# A minibinder on the helix and loops of a 2'-5' RNA ligase family protein

The surface this binder covers is the end of a helix and the loop that follows it, with a second helix and loop alongside. It belongs to a 2'-5' RNA ligase family protein from an unclassified Pelagibacterium. All structures and binding outcomes described here come from computation, not measurement.

Target sequence: MFSQQDLLAANAPVPRYYFALRPTGQVARAVERLAGQMKGRYGLDGRICHADRLHVSLCAVGSGRRHLKGDMDAAIAAGALVVAEAFAVRFDTISVFNGPCVVLRSRQSSPAILALRKSVQRALIKVALPPGQSTICPHMTILRSAERIREISLEEPIQWVVRDFVLAQLGKGRIFDIGHWPLRSKIGGELH

Starting binder, 89 residues: GGDGDGGGDEELEELLEEELREIMRSAGYSEEEFEFVLSVFREFMNPAKAPLVPPEDIEKMADIYEKVSDKLDNQEKKDRFFSILRRLA

Computed backbone of the complex, before any changes:
């Protein structure tokens, strides 16, 4: 599904505003622990992405340059236009992207994440904000500035149900979620 | 200048509108289509009018903008196109 160049582009500059998915708190702590185990097992010098910073990027707002106040208001309005169903994420593979960064990804295409990304991109177009460049392959970075390692299949995939998405702002070494929107659930149903 | 130079702002908006028109014309869209999407966008970006804009008009506008954007061959041109739109609303 994804080209090698797509997989290698994960270390693009972090945009000031971007739409993203957050893992649940329990999954985020499990992923942080996994990153620590990987670092110890392979003797890596990389920086662990701590639980409160873990995310799956959907779409940056613009080219990653500074935005005016009106751009933020428009991005928030775009988030409110998105209508999509809740879905399960299943990351079963550890790969290395440019940076180098150690990431979690799905060996398959992640069609629900890609569909949500397209909805976000369309919403941005409707408010005349350009969708920014991002790595095409959906992933979660768990170690930054790490050495390259071989690709690893996980015996126990990292999984959670995505029930919402956020608009995040990066400022002064902090990440703030400045918008939050639910996804639709089916009647009485929960996803695994 | 200061706020008293109203002539400069109107001249800039006219230049930006002409630039947008040319971008759309180069992408294969008629003057009628240009006027349609600019009108729909201005109403949609007005909070008082936005709920009254037919959803199908918003979708048609978005289709045109997306196709125009796809024909622009780099991100800087795409950023410019959308920046002009936002300034004309």
């Amino acid at each position: 599904m994804f080209s090698q160049q797509d997989l290698l582009a994960a270390n693009a500059p972090v945009p000031r505003y971007y739409f993203a998915l957050r893992p649940t708190g329990q999954v985020a702590r499990a992923v942080e622990r996994l990153a620590g185990q990987m670092k110890g097992r392979y003797g890596l010098d990389g920086r662990i992405c701590h639980a409160d910073r873990l995310h799956v990027s959907l779409c940056a707002v613009g080219s990653g340059r500074r935005h005016l106040k009106g751009d933020m208001d428009a991005a928030i309005a775009a988030g409110a236009l998105v209508v999509a169903e809740a879905f399960a994420v299943r990351f079963d593979t550890i790969s290395v992207f440019n940076g180098p960064c150690v990431v979690l990804r799905s060996r398959q295409s992640s069609p629900a994440i890609l569909a949500l990304r397209k909805s976000v991109q369309r919403a941005l177009i409707k408010v005349a904000l350009p969708p920014g460049q991002s790595t095409i392959c959906p992933h979660m970075t768990i170690l930054r500035s790490a050495e390259r390692i071989r690709e690893i299949s996980l015996e126990e995939p990292i999984q959670w149900v995505v029930r919402d998405f956020v608009l995040a702002q990066l400022g002064k070494g902090r990440i703030f979620d400045i918008g939050h929107w639910p996804l639709r659930s089916k009647i009485g149903g929960e996803l695994h | 200048g200061g706020d008293g130079d109203g002539g400069g702002d109107e001249e800039l908006e006219e230049l930006l509108e002409e630039e947008l028109r040319e971008i759309m014309r180069s992408a294969g869209y008629s003057e009628e289509e240009f006027e349609f999407v600019l009108s729909v966008f201005r109403e949609f970006m007005n909070p008082a009018k936005a709920p009254l804009v037919p959803p199908e008009d918003i979708e048609k506008m978005a289709d045109i903008y997306e196709k125009v954007s796809d024909k622009l061959d780099n991100q800087e041109k795409k950023d410019r196109f959308f920046s002009i739109l936002r300034r004309l609303a």

The binder's helices 2 and 3 meet the target's helix around Arg122 to Val127, while helix 4 lies along the loop from Ala128 to Pro130 and reaches the target's Asp71. Every mutation is in the binder. Each candidate is made from and compared with the reference, the best design up to that point.

## Helix 3 and the binder's outer surface

Tyr65→Lys is computed to be strongly unfavorable. Tyr65, in helix 3, only grazes the target's Ile125, yet the lysine variant cannot be placed reliably on the target. So light a contact hardly explains this; the ring may also support the binder's own fold.

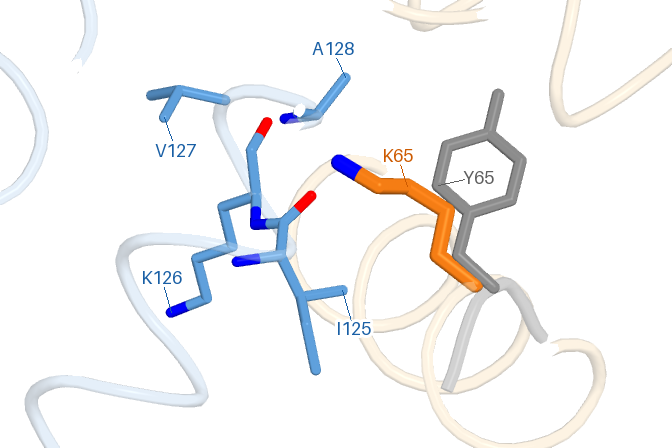
Tyr65→Lys overlaid on the reference pose near target Ile125 to Ala128, with the old side chain gray, the new one orange and the target's residues blue. In every panel, a dashed line is a polar contact in that particular model; the text follows the consensus of the predictions, so the two can differ.

With Asp9→Glu, predicted affinity increases, and this candidate becomes the reference. Neither acid, in helix 1, keeps a contact with the target. Elsewhere the binder's Ala62 comes to rest against the target's Arg122, but how the mutation would cause this is unclear.

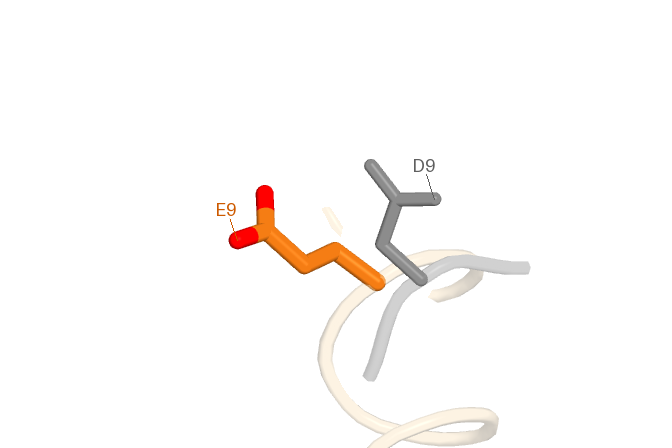
Asp9→Glu, with no target residue near enough to draw.

Tyr65→Lys, made in this new reference, again gives a far poorer predicted binder. Here the tyrosine lies against the target's Ile125, and with lysine the binding arrangement is uncertain. A flexible, charged side chain is probably a poor substitute for a ring beside this nonpolar residue.

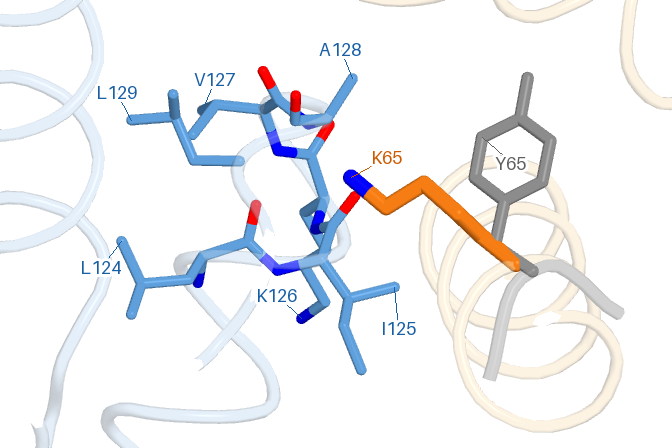
Tyr65→Lys superimposed on the reference pose, beside target Leu124 to Leu129.

Gly8→Ser/Glu31→Asp/Pro51→Lys improves predicted binding, and all three mutations are carried forward. The positions lie in helix 1, helix 2 and a loop, respectively, and none has a lasting target contact before or after. The binder's Asp79 newly touches the target's Pro130, but the gain cannot be traced to any one mutation.

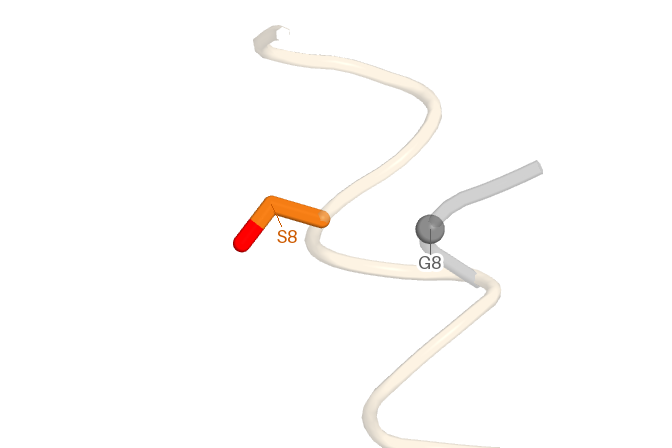
Gly8→Ser, with no target residue within drawing range.

## The salt bridges of helices 3 and 4

For Glu59→Ala, predicted affinity is much lower. Glu59, in helix 3, forms salt bridges with the target's Arg122 and Lys126, and its backbone hydrogen-bonds to Arg122. The alanine variant has no dependable placement, which suggests that a carboxylate pairing with these positive charges helps anchor the binder.

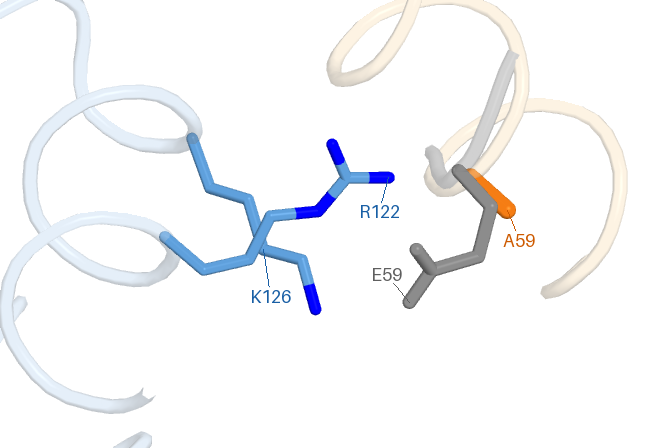
Glu59→Ala laid onto the reference pose, with target Arg122 and Lys126.

Arg86→Ala sharply reduces predicted binding. From helix 4, Arg86 pairs with the target's Asp71, hydrogen-bonds to the backbone of Gly70 and lies against Ala128 and Leu129. Alanine has neither the charge nor the reach for this role, and no trustworthy complex emerges.

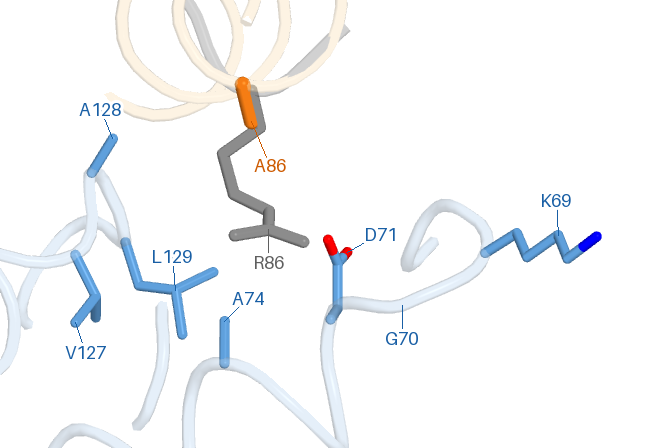
Arg86→Ala overlaid on the reference pose, near target Gly70, Asp71, Ala128 and Leu129.

Arg86→Glu is also computed to be highly unfavorable, again leaving the binder's position unresolved. Glutamate restores some length but would bring negative charge toward the target's Asp71. Together, the two substitutions point to a need for a long, positive hydrogen-bond donor.

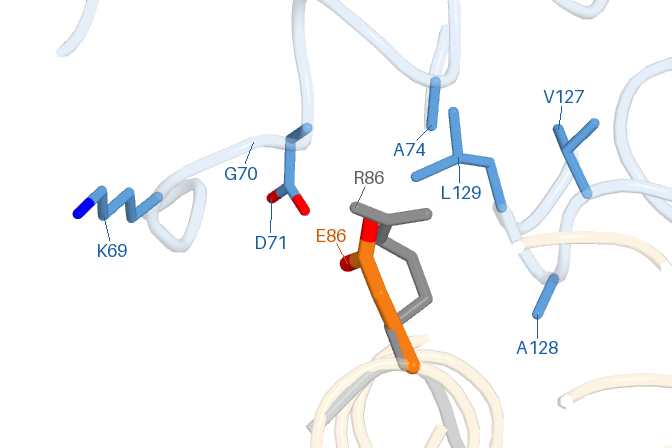
Arg86→Glu superimposed on the reference pose, near target Gly70, Asp71, Ala128 and Leu129.

## Side chains facing the target's helix and loops

Predicted affinity decreases with Ala62→Ile. Ala62, in helix 3, sits against the target's Arg122 and Lys126; isoleucine keeps these contacts and adds Ile125. However, the binder's Phe41 and Met45 lose the target's Val127, and Phe44 loses Leu81. The branched side chain seems to wedge helix 2 away.

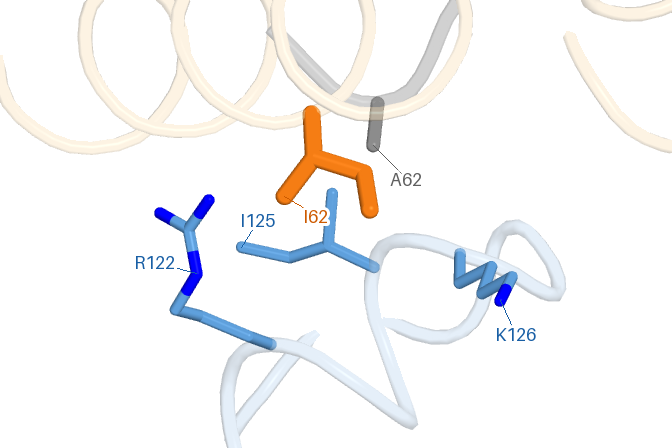
Ala62→Ile beside target Arg122, Ile125 and Lys126.

Ala62→Tyr yields a much poorer predicted binder, with no well-defined position on the target. The trend from alanine through isoleucine to tyrosine suggests that there is little room where helix 3 meets the target's Arg122 and Lys126.

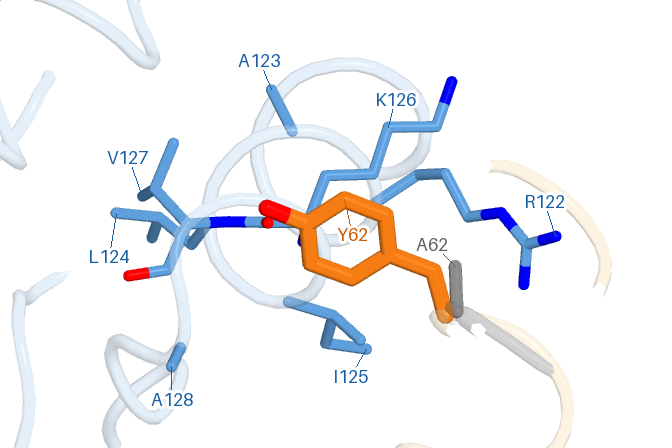
Ala62→Tyr laid onto the reference pose, alongside target Arg122 to Ala128.

With Asp63→Asn/Glu66→Ile/Phe82→Leu, predicted binding is greatly reduced. In the reference, Asp63 and Glu66 of helix 3 form salt bridges with the target's Arg122, and Glu66 also touches Ile125. Phe82, in helix 4, covers the target's Ile125, Ala128, Leu129 and Pro130. The variant gives up both charges and the ring and cannot be positioned with confidence, but the share of each mutation is unknown.

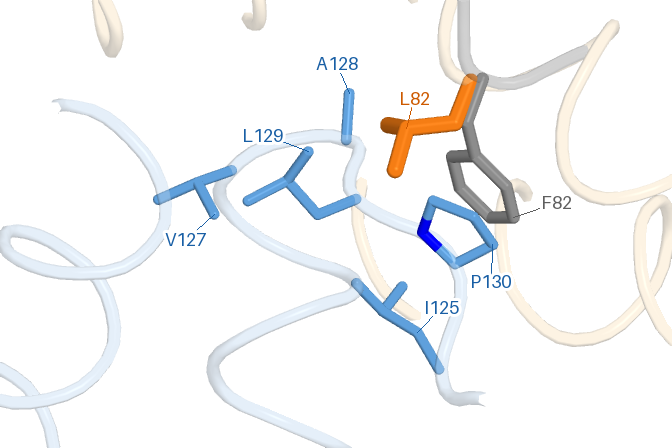
Phe82→Leu overlaid on the reference pose, with target Ile125 and Val127 to Pro130.

Asp79→Trp leaves predicted binding essentially unchanged, so the reference stands. Asp79, in helix 4, hydrogen-bonds to the side chain and backbone of the target's Ser63 and touches Pro130. Tryptophan loses those bonds but spreads across the target's Gly62, Arg65, His67, Asp71, Leu129 and Pro130. The broader contact may simply offset the lost hydrogen bonds.

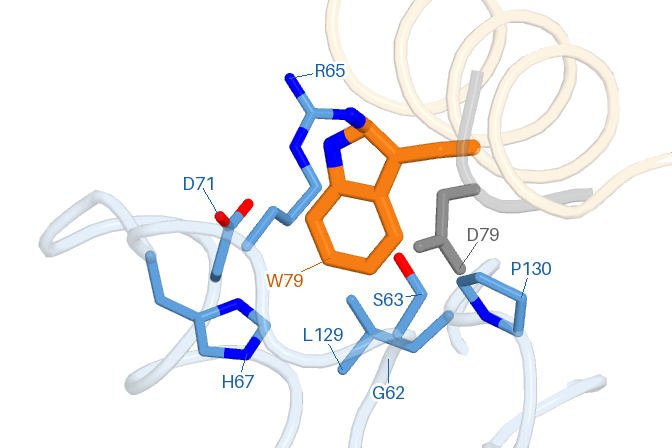
Asp79→Trp among target Gly62, Ser63, Arg65, His67, Asp71, Leu129 and Pro130.

## Helix 2 and the surrounding contacts

Phe41→Tyr/Met45→Leu/Tyr65→Phe is computed to be unfavorable. Tyr41, in helix 2, keeps phenylalanine's contacts with the target's Val127 and Ala128, and Phe65 still meets Ile125. Leu45, also in helix 2, no longer reaches Val127 as methionine does. In helix 4, Gln75 loses its hydrogen bond to the backbone of the target's Pro131, and Asp79 parts from Pro130. These conservative mutations apparently disturb the fit, though none can be singled out.

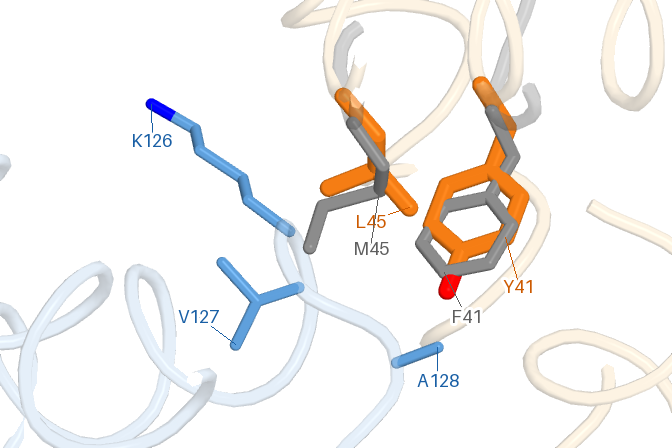
Phe41→Tyr and Met45→Leu beside target Lys126, Val127 and Ala128.

Predicted affinity is far lower for Phe41→Tyr/Glu66→Ala/Phe82→Leu, and the modelled complex is unreliable. The candidate adds a hydroxyl near the target's Val127, removes Glu66's salt bridge to Arg122 and shrinks the side chain covering Ile125 and the following loop. Both combinations that alter Glu66 and Phe82 fare badly, but neither separates their roles.

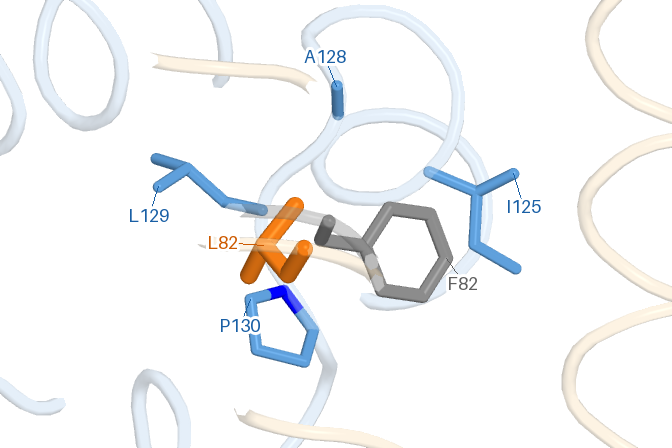
Phe82→Leu superimposed on the reference pose, with target Ile125, Ala128, Leu129 and Pro130.

Asp79→Glu makes no appreciable difference to predicted binding and is not retained. Glutamate preserves the hydrogen bonds to the target's Ser63 and the contact with Pro130, and adds a salt bridge to Arg65. The new ion pair may be too exposed to water to contribute much; as with tryptophan, extra contact here brings no predicted gain.

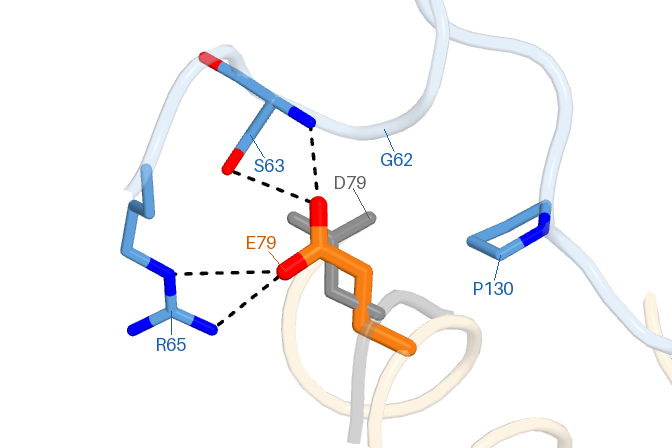
Asp79→Glu near target Gly62, Ser63, Arg65 and Pro130.

Phe41→Gln gives a better predicted binder, which becomes the reference. The ring's contacts with the target's Val127 and Ala128 give way to a hydrogen bond from glutamine to the backbone of Lys126. The binder's Met45 also loses Val127, and Leu85 loses Ala128. Carbonyls at the end of a helix often lack partners, so satisfying one plausibly outweighs the lost nonpolar contact.

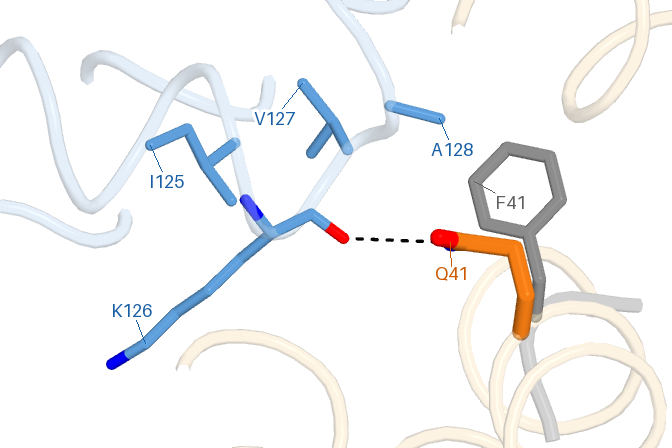
Phe41→Gln beside target Ile125 to Ala128.

Predicted affinity drops steeply with Glu66→Arg. The salt bridge to the target's Arg122 disappears, leaving the new side chain touching only Ile125. The binder shifts: Glu59 loses its backbone hydrogen bond to Arg122, and Ala62 leaves the target's Lys126. Repulsion between the arginines is a likely cause, and a preference for an acid would also fit the earlier combinations containing Ile66 or Ala66.

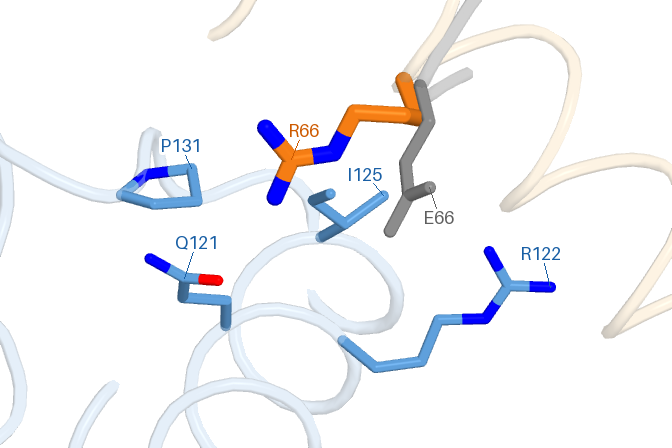
Glu66→Arg near target Gln121, Arg122, Ile125 and Pro131.

After Lys71→Asn, predicted binding is about the same, and the reference is kept. Neither side chain at this helix 3 position makes a persistent target contact, which fits the neutral result.

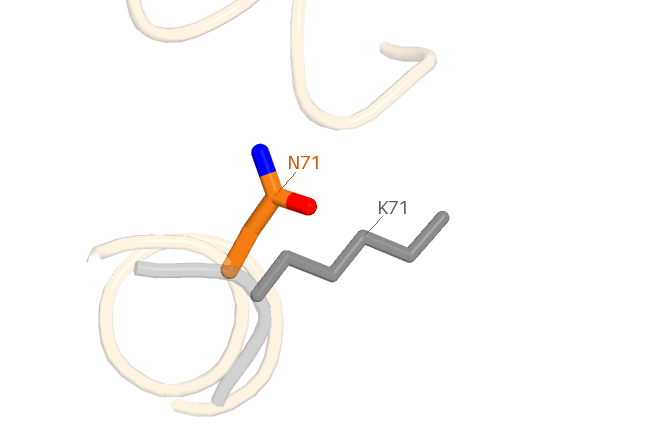
Lys71→Asn, with no target residue close enough to show.

## The interface as a whole

The best design carries Gly8→Ser/Asp9→Glu/Glu31→Asp/Phe41→Gln/Pro51→Lys. It is a far better predicted binder than the starting design, and its interface is modelled with confidence.

Final sequence: GGDGDGGSEEELEELLEEELREIMRSAGYSDEEFEFVLSVQREFMNPAKAKLVPPEDIEKMADIYEKVSDKLDNQEKKDRFFSILRRLA

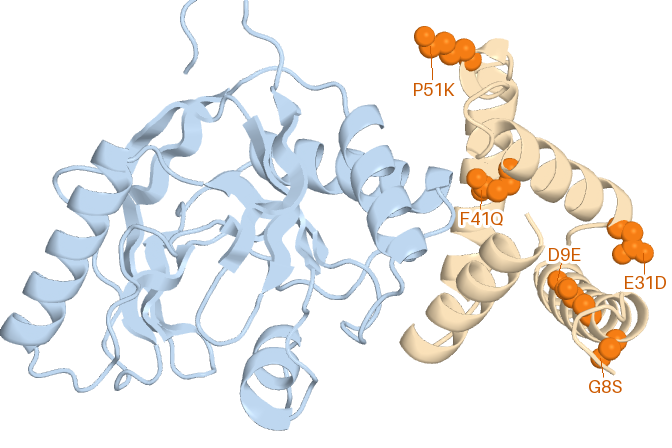
The whole final complex, with the target pale blue, the binder pale orange and the side chains that differ from the start as orange spheres.

The predictions favor acidic binder residues around the target's Arg122 and Lys126. Glu59 and Glu66 have direct support from single mutations, while Asp63 is changed only in combination. At the other side of the site, they favor Arg86, long and positive, reaching the target's Asp71 and nearby backbone.

Between these anchors, the predictions favor a small residue at binder position 62, tyrosine at 65 against the target's Ile125, and glutamine at 41 to bond with the backbone of Lys126. Phe82 over the target's loop is worth keeping, although its contribution is never isolated. Position 79 accepts either acid or tryptophan, and the gains from mutations away from the interface remain unexplained.

The changes to avoid, on these predictions, are added bulk at binder position 62, lysine at 65, loss of charge at 59 or 86, and charge reversal at 66 or 86.